Designing a minibinder against a Streptomyces WD40 repeat protein

Our target is a WD40 repeat domain-containing protein from Streptomyces, and the sequence we use may be just one domain of it. The site lies at its C-terminal end, where several strands and their connecting loops present a mix of hydrophobic and charged side chains.

Here is the target: MTTADDGTMVLLDQRGRLSLQRSPTAPRPGGIASLLEDEPGVREHLVEEAVQRGRVTALACASELLISGDPEGAVQVLKWNSGGAKRTSMALHEGAVTDVAVVELAEGGALVYSGSQDGRVRLWATDREPLATAVAERDCAVTALSASLTGAGVALAIGWVDGLVEYSVTGAETSVRHFRPGPAVRALSVLPSGVVLIGTDESLICVEPS

And here is the 72-residue binder we start from: MREPRYVFYPPSPGSRIRVSIRPVGPDTAAVRLAADDGVLDALVQPDGTLVPLSATPALLRSRYRTVRPEEV

Modelled complex:
């Protein structure tokens, strides 16, 4: 599974051919989604259909999930298996979806986070309804998201256009920390260890949140 | 524990970089820093150090700084 942050998608067909597809509507560097092959042609078709259905502004993938966001604030989950594909779409935001993140759970299911120009981050557990309230909200656009399962719980890092990074861990207890690297945050990665990597227009920063 | 923190800047003042980050392990990631005059590909090690994998000479001369946590 390979995803690039520039909006390029990596597709793998049943014959092992690798193809790259760049979304023409990506406002910032996104990712390349990879599709692991289960049956000849089926998985490649489903990924192409999801990518090309409309304008895509954010993209993330997991083992059998493709998550996309669009310019109108909708988040789509495409889930597939040997029996076919299931698409669910929700109008979660009042502005373009700027980034999405997915965390797969050990017992099955996934947590999908979405961030938007509306300044909100929403959470959607794929086996139920999206949470009614945003998990974070500010008066400026979300520019980057990353989430990971860590030893302390689910870690979520949020970057906003004004340069704020919010880092939270939700587990037995919830903690929230803030950090301001200065320039706008363009890339984030939360590693399973809890280390946060922050890319700005001017720097790469490595932070260990306590 | 917190440590270390690293900040990487491009070699030219006022230049912008584009950063991409790809996790490759629980405490390790591959990073790409792209600027107008070159690209640096590197690994971020468990201790936070950056090990270059390939770069143009300009970006290899970039200076690194540690950002102190007390300013957050």
């Amino acid at each position: 599974m390979t995803t690039a942050d520039d909006g390029t998608m990596v597709l793998l067909d049943q014959r092992g051919r690798l193809s790259l597809q760049r979304s023409p509507t990506a406002p910032r560097p996104g990712g390349i989604a990879s599709l692991l092959e289960d049956e000849p042609g089926v998985r490649e078709h489903l990924v192409e259909e999801a990518v090309q259905r409309g304008r895509v502004t954010a993209l993330a993938c997991a083992s059998e999930l493709l998550i996309s966001g669009d310019p109108e604030g909708a988040v789509q989950v495409l889930k597939w298996n040997s029996g076919g594909a299931k698409r669910t779409s929700m109008a979660l935001h009042e502005g373009a979806v700027t980034d999405v993140a997915v965390v797969e759970l050990a017992e099955g299911g996934a947590l999908v986070y979405s961030g938007s120009q509306d300044g909100r981050v929403r959470l959607w557990a794929t086996d139920r309804e999206p949470l009614a309230t945003a998990v974070a909200e500010r008066d400026c656009a979300v520019t980057a998201l990353s989430a990971s399962l860590t030893g302390a719980g689910v870690a979520l890092a949020i970057g906003w256009v004004d340069g704020l990074v919010e880092y939270s861990v939700t587990g037995a207890e919830t903690s929230v920390r803030h950090f301001r690297p200065g320039p706008a945050v363009r890339a984030l990665s939360v590693l399973p260890s809890g280390v946060v990597l922050i890319g700005t227009d001017e720097s790469l920063i490595c932070v260990e949140p306590s | 524990m917190r440590e270390p923190r690293y900040v990487f800047y491009p070699p030219s003042p006022g230049s912008r970089i584009r950063v991409s980050i790809r996790p490759v392990g629980p405490d390790t990631a591959a990073v790409r820093l792209a600027a107008d005059d070159g690209v640096l590909d590197a690994l971020v090690q468990p201790d936070g150090t950056l090990v270059p994998l390939s770069a143009t000479p300009a970006l290899l001369r970039s200076r690194y700084r540690t950002v102190r946590p007390e300013e957050v």

Every complex we discuss is a model, so the binding outcomes are predictions too, with nothing measured. At the start, the binder's first strand pairs with the target strand carrying L204 and C206, while its second, third and fourth strands lie against the neighboring surface. We compare each mutant with the best design so far, which we call the parent.

We begin with Y to V at position 6, in the binder's first strand, and the result is a large predicted gain. Y6 makes a backbone hydrogen bond with the target's C206, whereas V6 only grazes S203, L204 and I205. Next door, though, the binder's V7 gains a backbone bond and packing with the target's L204. Removing the bulky ring may let the strand settle more comfortably. This mutant becomes the parent.

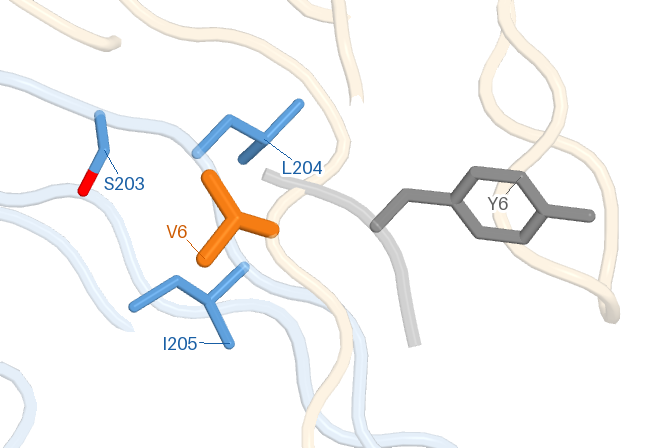
Y to V at position 6 beside the target's S203, L204 and I205, with the old side chain gray, the new one orange and target residues blue. These views use one predicted model apiece and draw its polar contacts as dashes; a bond that most other predictions lack is treated as absent in the text.

L to R at position 60, in the binder's helix, is predicted to be harmless but brings no gain. Neither side chain makes lasting contact with the target, which probably explains the indifference. We keep the parent.

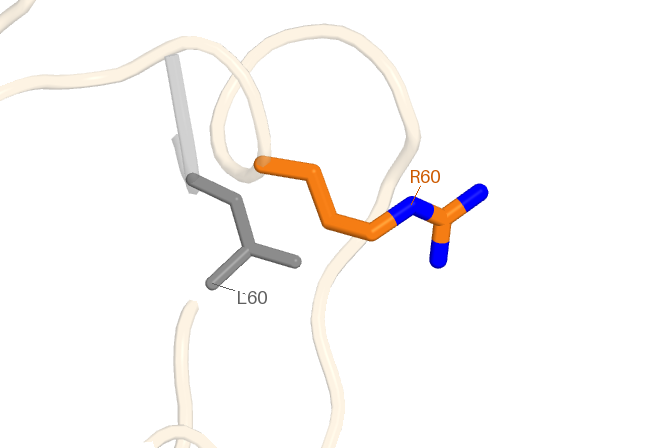
L to R at position 60, with the old binder overlaid on the new pose and no target residue near enough to draw.

Back in the first strand, F to V at position 8 is expected to hurt. F8 makes a backbone hydrogen bond with the target's L204, and V8 merely brushes E202, S203 and L204. Valine has the same backbone groups, so the smaller side chain presumably changes how the strand sits.

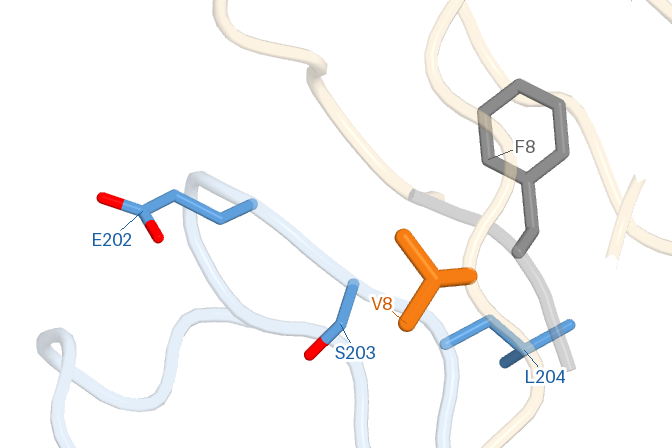
F to V at position 8, near the target's E202, S203 and L204.

Now take P to A at position 4, R to S at position 5 and P to Q at position 10 together. Computed binding goes down. A4 loses the proline's packing on the target's V207. R5 has a backbone bond to the target's C206 and a salt bridge to E208, while S5 hydrogen-bonds and packs with E208 instead. Position 10 hardly touches the target either way. The strand pairing rearranges, but we cannot single out one substitution.

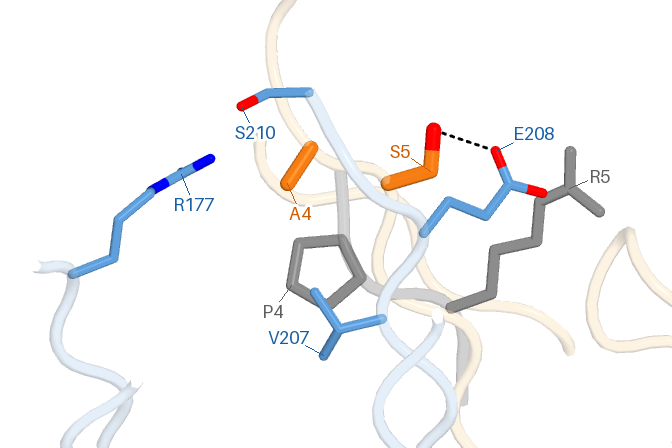
R to S at position 5 and P to A at position 4, with the old binder overlaid on the new pose, near the target's R177, V207, E208 and S210.

With R to Q at position 5 alone, computed binding holds steady. Glutamine gives up the salt bridge to the target's E208 but keeps the backbone bond to C206, and the binder's M1 picks up packing on the target's R177. The charge pair seems dispensable in this parent, which we retain.

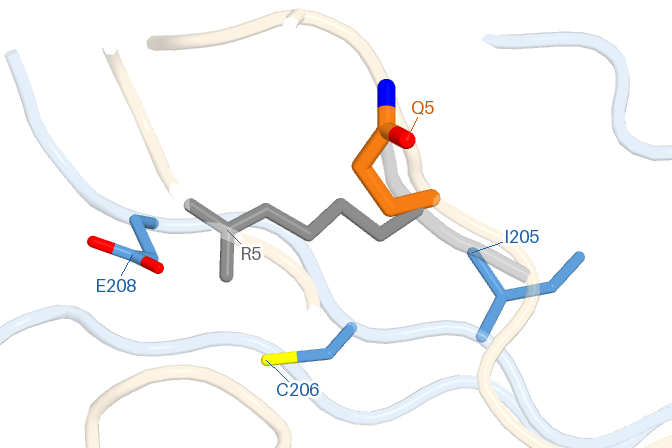
R to Q at position 5, beside the target's I205, C206 and E208.

R to M at position 5 gives a predicted loss. Methionine loses both the salt bridge and the backbone bond, and only skims the target's I205 and C206. Set beside glutamine, this suggests that strand pairing matters more here than charge.

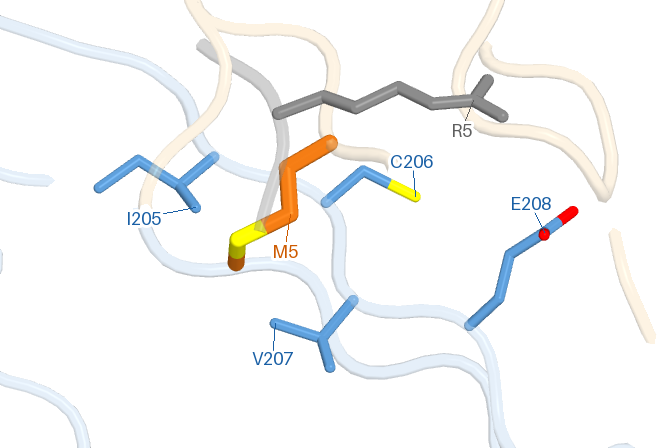
R to M at position 5, facing the target's I205 through E208.

The next mutant combines I to F at position 17, V to T at position 19 and T to I at position 28. It is a far poorer predicted binder, with no reliable placement on the target. In the parent, the loop residue I17 makes a backbone bond to the target's D201 and packs on E202 and S203. V19, in the second strand, rests on the target's G199, and T28, in the third, just reaches L191. A bulkier ring or a new hydroxyl could spoil the close fit, though without a dependable model that is conjecture.

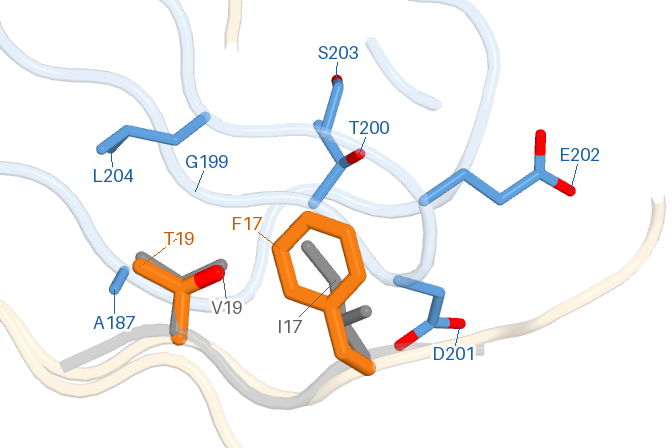
I to F at position 17 and V to T at position 19, near the target's A187 and G199 through L204.

Combining M to V at position 1, V to W at position 6 and I to H at position 21 brings a large predicted loss, and the pose is again uncertain. The parent's M1 packs on the target's Y167 and V207 and hydrogen-bonds to S210. Its I21, in the second strand, packs on the target's A187, L188, S189 and L197. Histidine may be too polar for that patch, and tryptophan returns a big ring to position 6, but their effects cannot be separated.

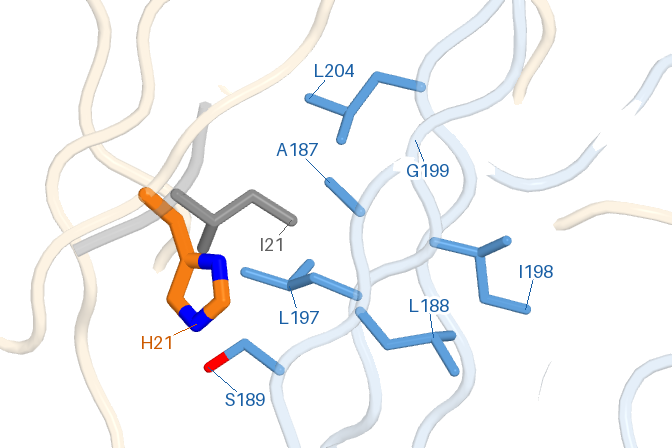
I to H at position 21, with the mutant overlaid on the parent's pose, among target residues including A187, L188, S189 and L197.

V to A at position 7, F to M at position 8 and P to E at position 26 are together expected to hurt badly. Both first-strand positions lose their backbone bonds to the target's L204, with M8 packing on S203 instead, and the binder's R5 loses its bond to C206. In its loop, E26 keeps the proline's hydrogen bonds to the target's S193 and adds packing on P192. The weakened strand pairing looks the likelier cause.

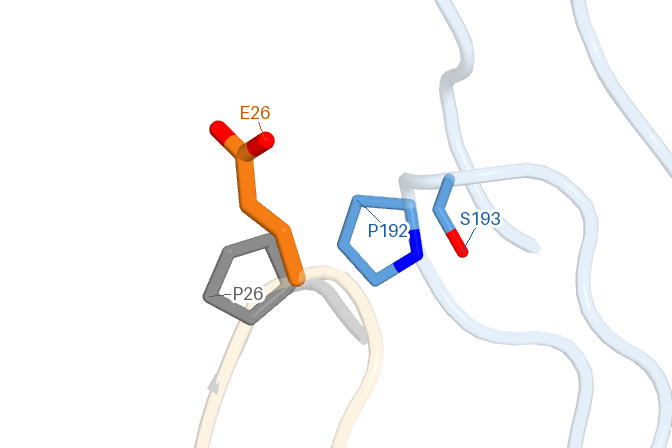
P to E at position 26, next to the target's P192 and S193.

Next come V to K at position 7, F to R at position 8 and G to L at position 48, and computed binding goes up. The first strand slides along its partner by two residues: position 7 trades the target's L204 for C206, R5 now pairs with E208, and Y9 takes over L204. R8 gives up the old backbone bond, but hydrogen-bonds to the target's S203 and the backbone of P181, and packs on S203 and I205. In the fifth strand, G48 scarcely reaches the target, while L48 covers V195, C206 and V207. The new pairing, the arginine's reach and the hydrophobic packing may all contribute. All three substitutions carry into the new parent.

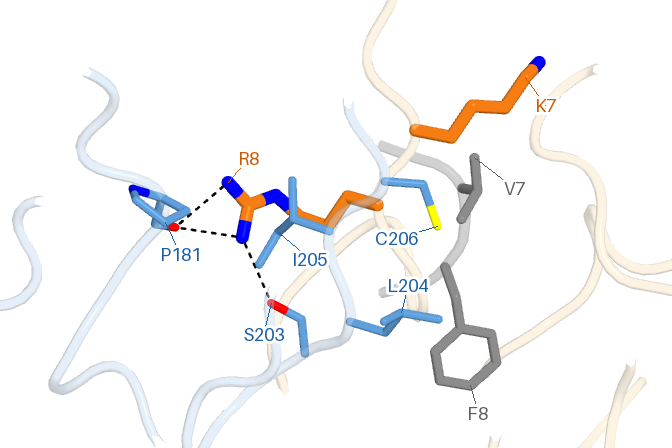
F to R at position 8 and V to K at position 7, with the old binder overlaid on the new pose, near the target's P181 and S203 through C206.

On this parent, I to N at position 21 is predicted to be very harmful. Asparagine hydrogen-bonds to the target's S189 and still touches L197, but loses the packing on A187 and L188. The binder's R8 also loses its bond to the target's P181. A hydrogen bond is apparently a poor exchange for hydrophobic contact here, which fits the histidine mutant too.

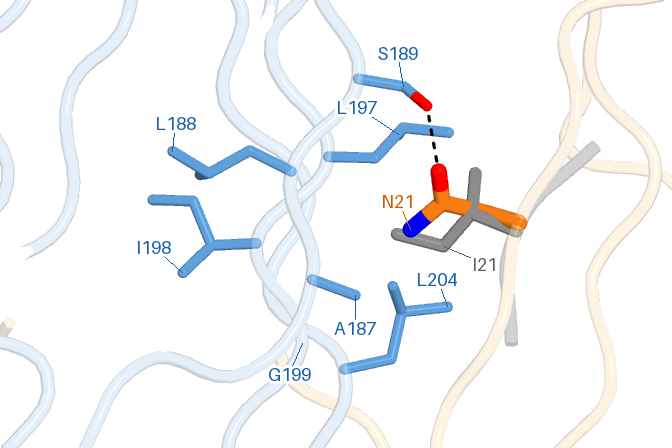
I to N at position 21, among target residues including A187, L188, S189 and L197.

For K to L at position 7, P to I at position 26 and L to F at position 48, computed binding falls sharply. L7 pairs with the target's L204 instead of C206, and R8 lets go of P181. F48 leaves the target's V195 and V207 for L197, L204 and I205, still touching C206, while I26 keeps the bonds to S193. The ring may be crowding the strand out of register, though the change at position 7 could also move it.

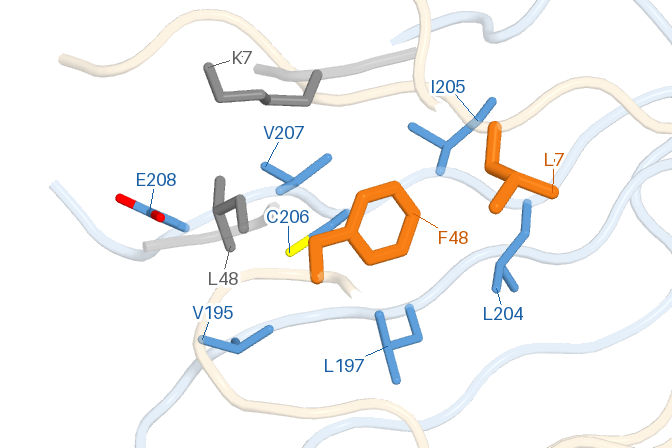
L to F at position 48 and K to L at position 7, beside the target's V195, L197 and L204 through E208.

P to A at position 4, R to A at position 5 and K to Y at position 7 make a poorer predicted binder. Position 4 touches only lightly before and after. A5 loses the salt bridge and backbone bond to the target's E208 and pairs with C206, Y7 moves from C206 to L204, and R8 loses P181 and I205. Again the strand slips back to its earlier register, a plausible reason for the loss.

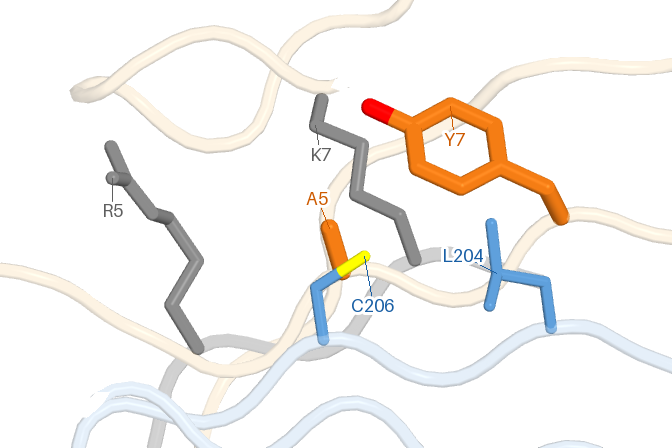
K to Y at position 7 and R to A at position 5, with the old binder overlaid on the new pose, by the target's L204 and C206.

K to R at position 7 leaves predicted binding about where it is. Both long, positive residues make the same backbone bond to the target's C206, so the swap seems to disturb little. The parent keeps its lysine.

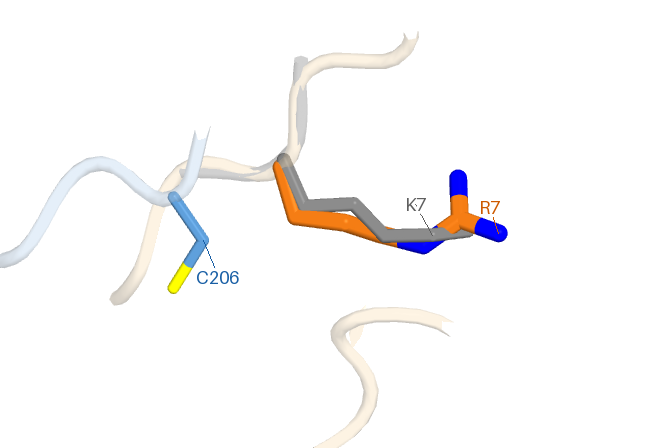
K to R at position 7, next to the target's C206.

With R to A at position 16, I to K at position 17 and L to N at position 48, we see a large predicted loss. The parent's R16 forms a salt bridge with the target's D201, and I17 holds D201 through S203. Neither replacement keeps a stable contact. N48 retains only the target's C206, and the binder shifts position. Losing two footholds at once probably explains the drop.

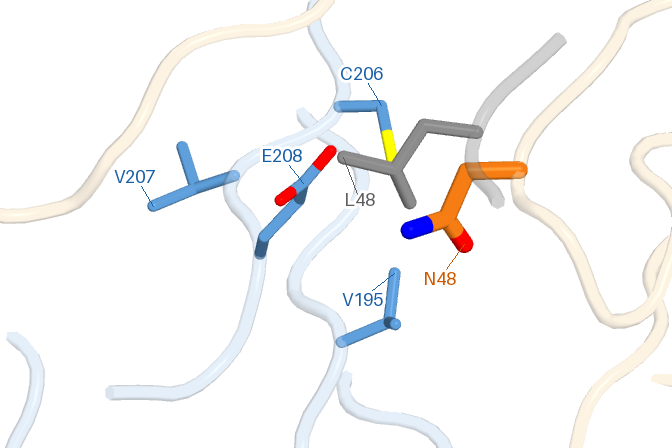
L to N at position 48, near the target's V195, C206, V207 and E208.

R to H at position 8, V to P at position 19 and L to E at position 48 also send computed binding far down. H8 packs on the target's I205 but loses both of the arginine's hydrogen bonds. P19 leaves the target's L204 and touches R186, G199 and T200, and proline tends to disrupt strands. E48 gives up V195 and V207 and brings its negative charge close to the target's E208. Any of these could contribute.

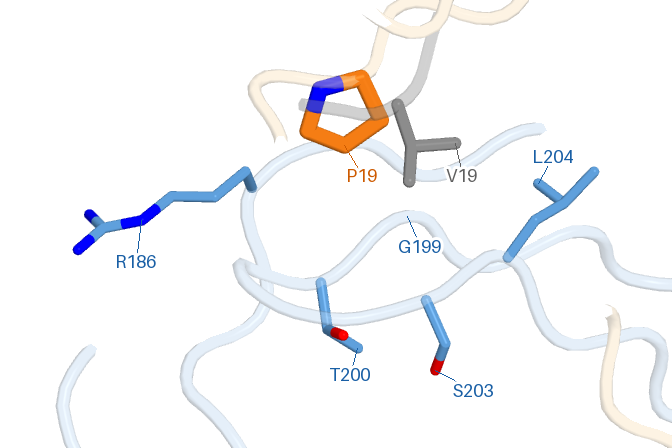
V to P at position 19, near the target's R186, G199, T200, S203 and L204.

L to F at position 50, in the fifth strand, is expected to hurt greatly. Leucine only grazes the target's L204, whereas phenylalanine packs against it, so the contacts do not explain this result.

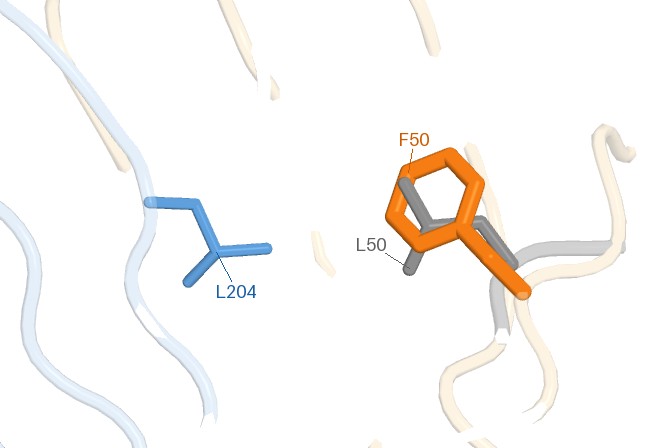
L to F at position 50, beside the target's L204.

I to Q at position 17 is predicted to be harmful. Glutamine keeps the backbone bond to the target's D201 but loses the packing on E202 and S203, and the binder's P13 also comes away from E202. Even against polar residues, isoleucine's compact, branched shape seems useful.

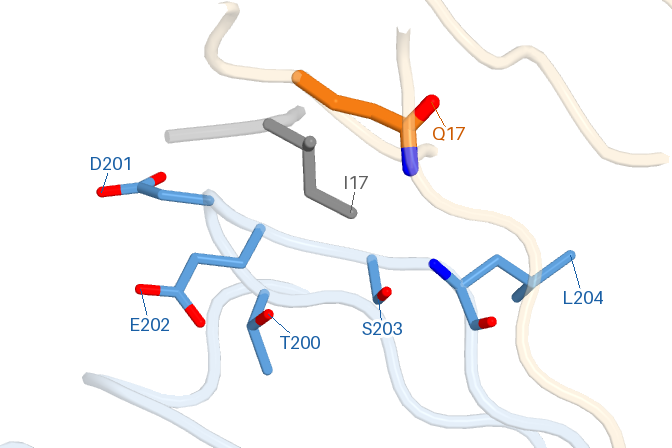
I to Q at position 17, alongside the target's T200 through L204.

The best design overall therefore carries V6, K7, R8 and L48. It is a far better predicted binder than the starting design, and its interface is modeled with confidence.

Here is its sequence: MREPRVKRYPPSPGSRIRVSIRPVGPDTAAVRLAADDGVLDALVQPDLTLVPLSATPALLRSRYRTVRPEEV

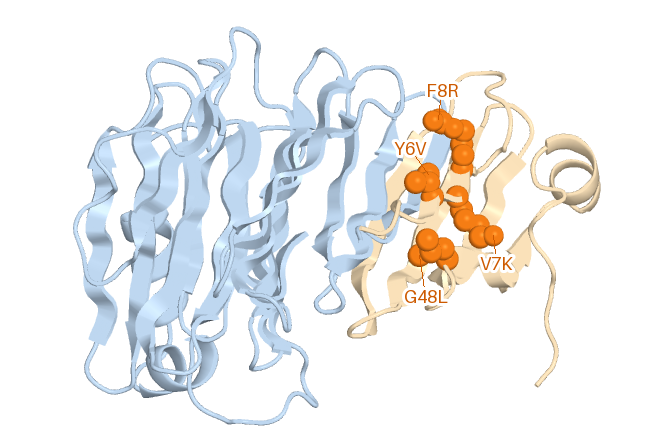
The whole final complex, with the target pale blue, the binder pale orange and the side chains that differ from the start as orange spheres.

So what does this target want? The predictions favor an edge strand in which binder positions 5, 7 and 9 pair with the target's E208, C206 and L204. Along it, they prefer valine to a large ring at position 6 and accept lysine or arginine at 7. Arginine at 8, reaching the target's P181 and S203, is also favored, though only as part of a combined change.

Beside that strand, the models favor aliphatic side chains: the binder's I21 on the target's A187 and L197 patch, I17 against E202 and S203, and, on evidence from combined substitutions, V19 over G199 and L48 on V195, C206 and V207. The binder's V31, L33 and V44 add packing around the target's L197 and L204, while R16 and P26 hold the target's loops at D201 and S193. The predictions argue against polar replacements at 17 and 21, phenylalanine at 50 and, less directly, a ring or a polar group at 48 and changes that undo the strand pairing.